# Nanobody mutations against 5-carboxymethyl-2-hydroxymuconate isomerase

A tryptophan is the only aromatic residue in this binding site on 5-carboxymethyl-2-hydroxymuconate isomerase from a Paracoccaceae bacterium. The surface around it is mostly helical, mixing small nonpolar residues with amides and two acids.

Target sequence: MAHLSIEYSENLGRQVDMAAFCEVARQAMAGSGTFPLAGIRVRAYCADHVAIGDGGDDLAFADLILRMGKGRDEATRLQVVEAVYAALENWVRPQITMPFALSLELVEINYPFAEKRLNTIRPALLARGAENV

Starting nanobody (VHH): QVQLQESGGGLVQAGGSLRVSCAASGRTANSYTLAWFRQAPGKEREFLAAMNIAGIPKYGDSVRGRFTISRDYAKNSVDLQLDGLRPEDTAVYYCAAGSMYATGFGAEEFAYWGQGTQVTVSS

Co-folded model of the target and the binder:
Amino acid sequence: MAHLSIEYSENLGRQVDMAAFCEVARQAMAGSGTFPLAGIRVRAYCADHVAIGDGGDDLAFADLILRMGKGRDEATRLQVVEAVYAALENWVRPQITMPFALSLELVEINYPFAEKRLNTIRPALLARGAENV
Amino acid sequence: QVQLQESGGGLVQAGGSLRVSCAASGRTANSYTLAWFRQAPGKEREFLAAMNIAGIPKYGDSVRGRFTISRDYAKNSVDLQLDGLRPEDTAVYYCAAGSMYATGFGAEEFAYWGQGTQVTVSS
């Protein structure tokens, strides 16, 4: 499993295509070589209400949590964080005119307290001829 | 909604190098996969390289190791560095833009095309 959850301020979504933001992240995760393709799921949530810094309404954020399975070493986890973060930073930076914070945290899924046996995505991708499923 | 302008073509000696550039402009121009193709007289367009919106390159088999794609996000441009040029590399080099969701690199995946820039390699 490789879940990326994105929480963002509404004013970011007014400047930046958040569907494209998700797709940058998905392509960076897929291109890292770390994740089976069928396990990658990216989603973004607009915060209904925010209070940021000094309370100004001109401050923006995107807060990212990457949840992945255990078993990768520290160097691999650091490489994944850098790959995803750098792709998003490079894509978003020239589009932002507000003070903006981009943050990413990697968290390992707390096995054995997780279950995932229902998955019809993997067989569907295999049927399409996808690799690294 | 994207306009593409190539530059940097010209005449070069075999074994030489050349850099071609593609400037992408227009609304949402930063949300496209950008690619380079070439077309020699009497041949079909050949995929050379692409850069997806996450900055991950893909290369065609015939040019792997000789050509390098790079992207400038501030200018929203994509460059192709052509090294070790041979007479058979003579062609019109095209910039193309396609959906960020596309999974293939055939010419049919790309909706927007530049006018092309001529690269001529003399022996």
């Amino acid at each position: 499993m490789a879940h990326l959850s994105i929480e963002y301020s509404e004013n970011l979504g007014r400047q930046v295509d958040m569907a494209a933001f998700c797709e940058v992240a998905r392509q960076a995760m897929a291109g890292s070589g770390t994740f089976p393709l069928a396990g990658i799921r990216v989603r973004a949530y607009c915060a209904d209400h925010v209070a940021i810094g000094d309370g100004g309404d001109d401050l923006a954020f995107a807060d990212l949590i990457l949840r992945m399975g255990k078993g990768r070493d520290e160097a691999t986890r650091l490489q994944v964080v850098e790959a995803v973060y750098a792709a998003l930073e490079n894509w978003v930076r020239p589009q932002i005119t507000m003070p903006f914070a981009l943050s990413l945290e990697l968290v390992e899924i707390n096995y054995p307290f997780a279950e995932k046996r229902l998955n019809t995505i993997r067989p569907a991708l295999l049927a399409r001829g996808a690799e690294n499923v | 909604q994207v306009q593409l302008q190539e530059s940097g073509g010209g005449l070069v000696q075999a074994g030489g190098s050349l850099r071609v550039s593609c400037a992408a402009s227009g609304r949402t121009a930063n949300s496209y996969t950008l690619a380079w193709f070439r077309q020699a007289p009497g041949k079909e367009r050949e995929f050379l390289a692409a850069m997806n919106i996450a900055g991950i390159p893909k290369y065609g088999d015939s040019v792997r190791g000789r050509f390098t794609i790079s992207r400038d996000y501030a200018k929203n441009s994509v460059d192709l560095q052509l090294d070790g040029l041979r007479p058979e590399d003579t062609a019109v080099y095209y910039c193309a833009a396609g959906s960020m969701y596309a999974t293939g690199f055939g010419a049919e995946e790309f909706a927007y095309w530049g006018q092309g820039t001529q690269v001529t390699v003399s022996s």

Every structure and binding effect described here is predicted by computation, not measured.

At the start, binder N30 in CDR1 hydrogen-bonds to target W91 and Q95, while framework Y73 rests against target N90 and W91. In CDR2, N52, I53, A54 and I56 follow the target helix from E23 to G31. In CDR3, M100 and Y101 meet the same helix around E23. Each step is compared with the reference, meaning the best design so far.

## Step 1: S31D

S31D is computed to be strongly unfavorable. Binder S31 in CDR1 only grazes target D17, A20 and W91, and the mutant cannot be placed reliably on the target. Repulsion between the new aspartate and D17 is a plausible cause.

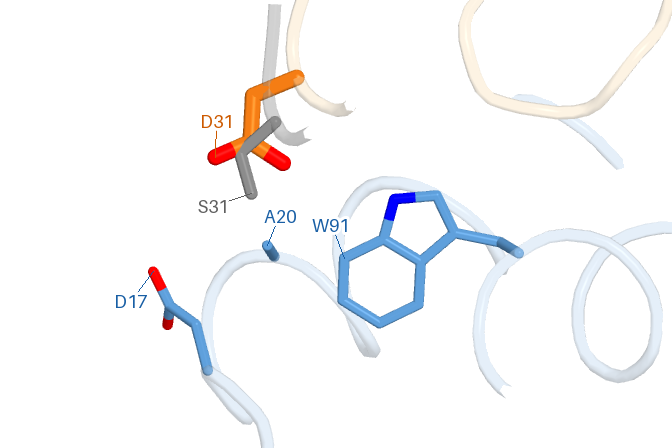
S31D beside target D17, A20 and W91, with the old side chain in gray, the new one in orange and target residues in blue. These views use one predicted model apiece and draw its polar contacts as dashes; the text goes by what most predictions agree on, which may be fewer bonds.

## Step 2: M100T

For M100T, the computed effect is also very unfavorable. Binder M100 lies against target A20 and E23 and makes a backbone hydrogen bond to Q27, whereas the mutant yields no dependable complex. A short, branched threonine probably cannot cover the surface that methionine reaches.

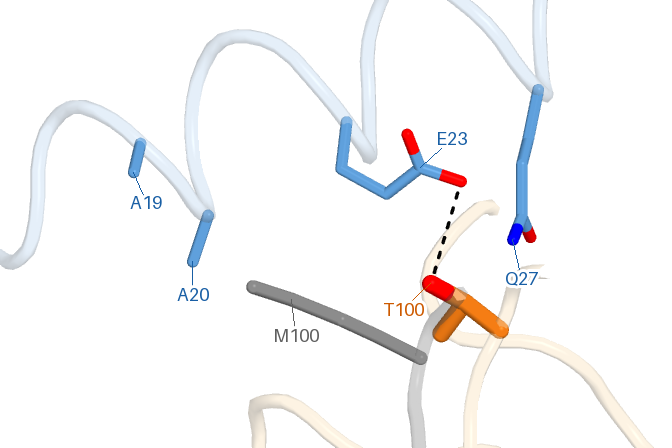
M100T with target A19, A20, E23 and Q27.

## Step 3: I53L

I53L is computed to be favorable and enters the reference. Isoleucine contacts target E23 and V24, while leucine sits on A20 and V24 and adds a backbone hydrogen bond to Q27.

Binder A54 gains a backbone bond to target Q27 too, and binder S31 now hydrogen-bonds to target D17. Binder N30 trades its bond to target Q95 for packing against W91. Moving the side chain's branch away from the backbone may let CDR2 settle better on the helix.

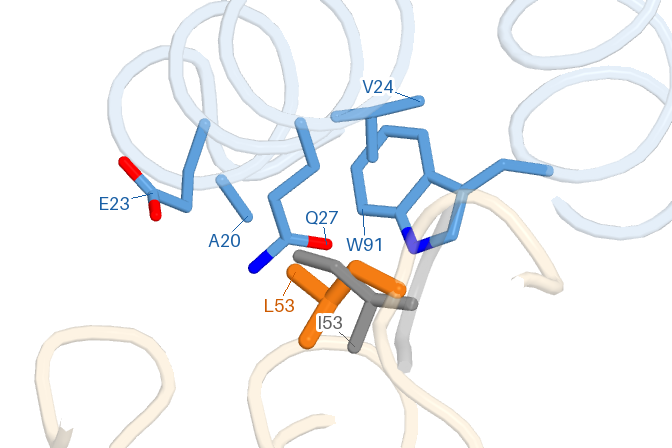
I53L among target A20, E23, V24, Q27 and W91.

## Step 4: S31T+Y101N

S31T+Y101N is computed to be about neutral, so the reference stands. Binder T31 replaces the hydrogen bond to target D17 with packing on D17 and A20, and binder N101 gives up most of the tyrosine's contact with target E23. Contacts also shift at binder N30 and L53. The effects may cancel, or both may be small.

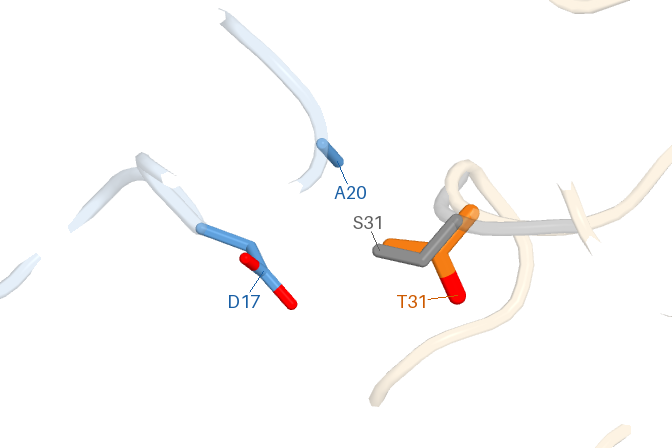
S31T next to target D17 and A20.

## Step 5: T28R+I56F

The prediction for T28R+I56F is favorable, and both mutations are carried forward. Binder T28 has no lasting partner, but R28 forms a salt bridge with target D17. Binder I56 only brushes the helix, whereas F56 lies on target A28 and G31. Binder L53 also picks up target W91.

Alanine and glycine leave a flat patch that should suit an aromatic ring, although the gain cannot be divided between ring and salt bridge.

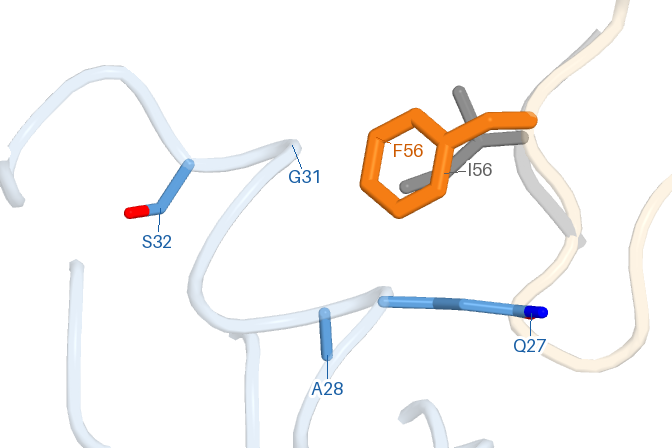
I56F with target Q27, A28, G31 and S32.

## Step 6: N30R+Y101R

Computed to be favorable, N30R+Y101R becomes the reference. Binder R30 keeps the backbone hydrogen bond to target W91, and its packing moves from W91 and Q95 to P94 and Q95. Binder R101 rests on target E23, as the tyrosine did. Positive charge near that acid may help, though no salt bridge appears at this stage and neither mutation is tested alone.

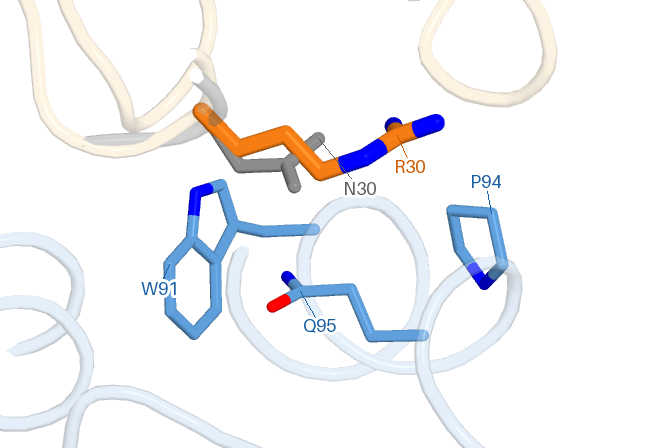
N30R near target W91, P94 and Q95.

## Step 7: L53V+F56L

L53V+F56L is computed to be unfavorable and is dropped. Binder V53 keeps target V24 and the bond to Q27 but touches E23 instead of A20, much as isoleucine did. Binder L56 only skims target Q27 and G31. Target Q27 also loses its bond from binder A54 and gains one from N52. Either smaller side chain could be responsible for a poorer fit.

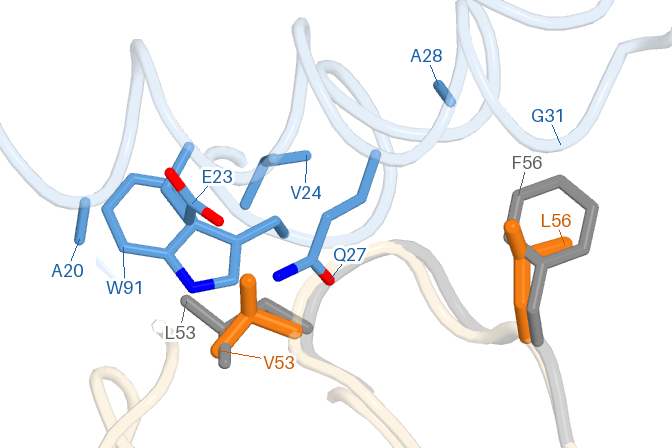
L53V+F56L with target A20, E23, V24, Q27, A28, G31 and W91.

## Step 8: R28T+F56I

R28T+F56I, which restores two starting residues, has an unfavorable computed effect. The salt bridge from binder R28 to target D17 disappears, and binder I56 makes only faint contact where the ring covered target A28 and G31. This agrees with step 5, again without separating the two positions. The reference keeps R28 and F56.

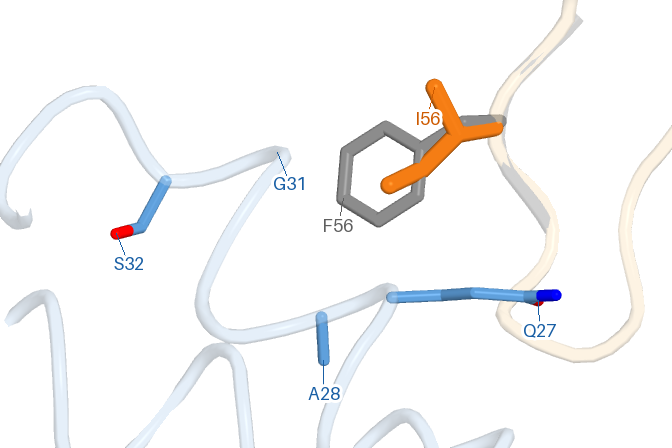
F56I beside target Q27, A28, G31 and S32.

## Step 9: L53I

The single reversion L53I is computed to be strongly unfavorable. Isoleucine touches target A20, E23 and V24 but loses the backbone hydrogen bond to Q27. A new bond from binder N52 to that glutamine apparently does not compensate. Together with step 3, this isolates a preference for leucine, probably one of shape, since the two residues are isomers.

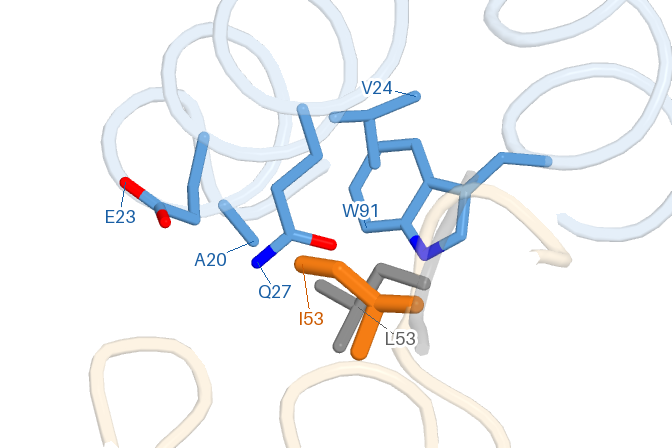
L53I among target A20, E23, V24, Q27 and W91.

## Step 10: S31G+L53P

S31G+L53P comes out as highly unfavorable in the computation. Binder G31 has no hydroxyl to offer target D17. Binder P53 contacts target V24 and Q27 but loses A20 and the backbone hydrogen bond.

The losses spread to binder R30, which leaves target P94, to A54, which loses its bond to target Q27, and to M100, which leaves target A19. Glycine may loosen CDR1, and proline may distort CDR2.

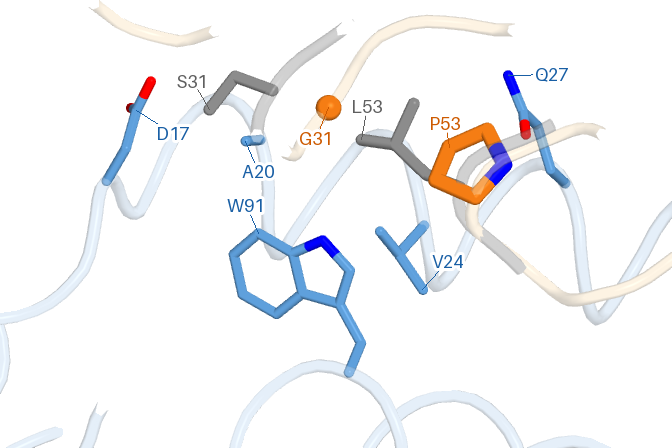
S31G+L53P with target D17, A20, V24, Q27 and W91.

## Step 11: M100K

M100K is computed to be sharply unfavorable. Methionine spans target A19, A20 and E23 and makes a backbone bond to Q27, while lysine holds no stable contact despite the acidic E23. Binder L53 also slips from target A20 to E23, and binder A54 loses target V24. Taken with M100T, this suggests that the position needs both length and nonpolar character.

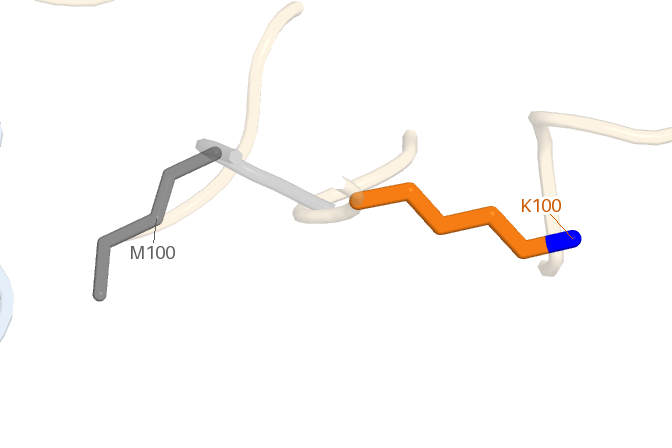
M100K, with the old binder laid onto the new pose and no target residue near enough to draw.

## Step 12: S31R+F56H

The computed result of S31R+F56H is unfavorable. Binder R31 turns the hydrogen bond with target D17 into a salt bridge, and binder H56 stays on target A28 and G31 while bonding to the backbone of Q27. However, binder L53 loses target A20 and binder A54 loses target V24. The new polar contacts seem not to repay this loss of nonpolar packing.

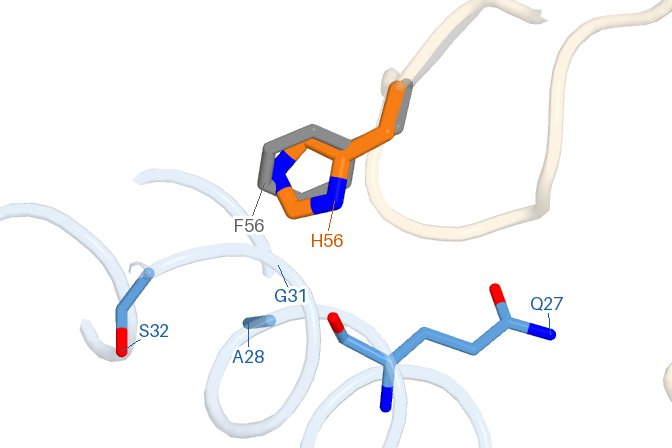
F56H against target Q27, A28, G31 and S32.

## Step 13: R28K+R30Y

R28K+R30Y is computed to be favorable and becomes the reference. Binder K28 gives up the salt bridge and hardly reaches target D17. Binder Y30 retains the arginine's backbone bond to target W91 and its contacts with P94 and Q95, and adds packing on W91 itself. A ring against tryptophan and proline is the likelier source of the gain, but no variant isolates it.

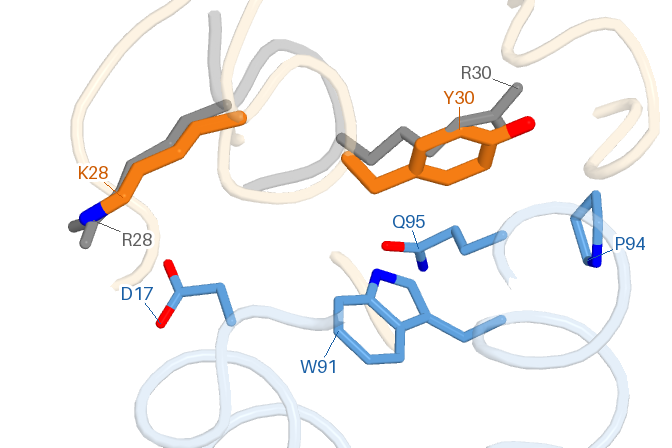
R28K+R30Y with target D17, W91, P94 and Q95.

## Step 14: L53R+R101S

For L53R+R101S, the prediction is strongly unfavorable. In the reference, binder L53 covers target A20 and V24, and binder R101 now has a salt bridge with target E23. The mutant gives no trustworthy pose to compare. Placing a charge on the nonpolar patch could be costly, as could removing the salt bridge.

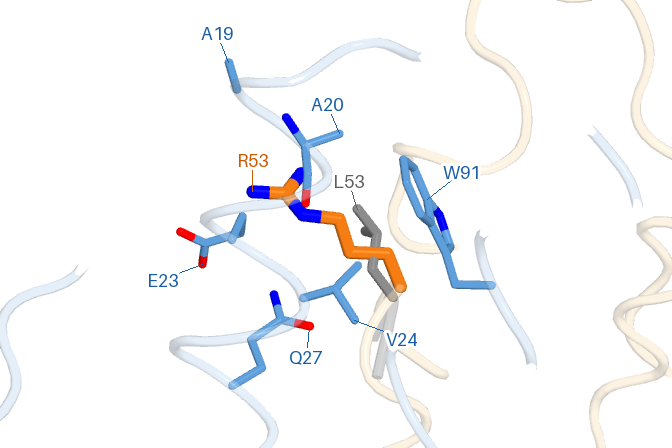
L53R laid onto the reference pose, with target A19, A20, E23, V24, Q27 and W91.

## Step 15: Y30L+N52Q

Y30L+N52Q is computed to be very unfavorable. Binder L30 keeps the backbone bond to target W91 and the contact with Q95, but no longer packs against W91 or P94. Binder Q52 touches target Q27 as asparagine did, yet binder M100 loses its backbone bond to that residue. New contacts from binder K28 to target D17 and from binder F56 to target Q27 do not make up the difference. The missing ring, crowding around Q27, or both may be responsible.

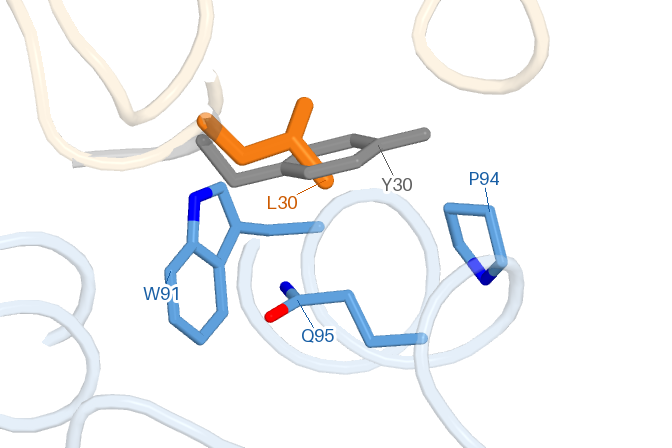
Y30L beside target W91, P94 and Q95.

## The final design and what the target wants

The best design is the reference from step 13, T28K+N30Y+I53L+I56F+Y101R, which is computed to be far more favorable than the start.

Final sequence: QVQLQESGGGLVQAGGSLRVSCAASGRKAYSYTLAWFRQAPGKEREFLAAMNLAGFPKYGDSVRGRFTISRDYAKNSVDLQLDGLRPEDTAVYYCAAGSMRATGFGAEEFAYWGQGTQVTVSS

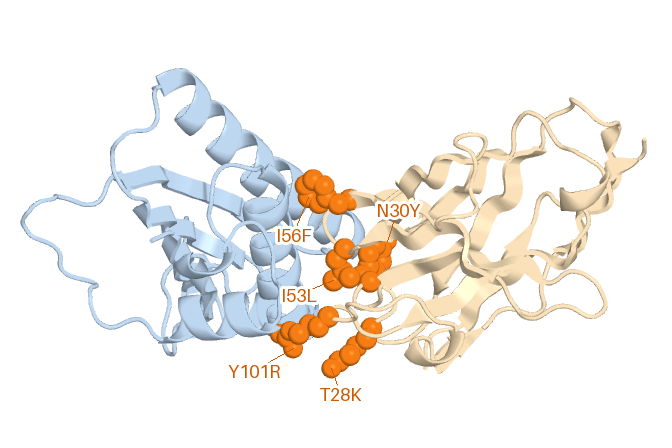
The whole final complex, with the target in pale blue, the binder in pale orange and side chains that differ from the start as orange spheres.

The predictions favor well-fitted nonpolar side chains along the target helix, with backbone hydrogen bonds from binder positions 53, 54 and 100 to target Q27. The clearest evidence supports leucine at binder 53, over target A20 and V24, and methionine at binder 100, over target A19, A20 and E23.

Paired mutations suggest phenylalanine at binder 56 for target A28 and G31, and tyrosine at binder 30 for target W91 and P94. Binder S31 and R101 give target D17 and E23 their polar partners. Binder N52 and Y73 also remain in contact, though neither is tested alone.

The predictions argue against isoleucine at binder 53, threonine or lysine at 100, and aspartate at 31. Valine, proline and arginine at 53 also fare poorly, each within a pair. Added polar contacts appear to be a poor trade when they cost packing on the helix.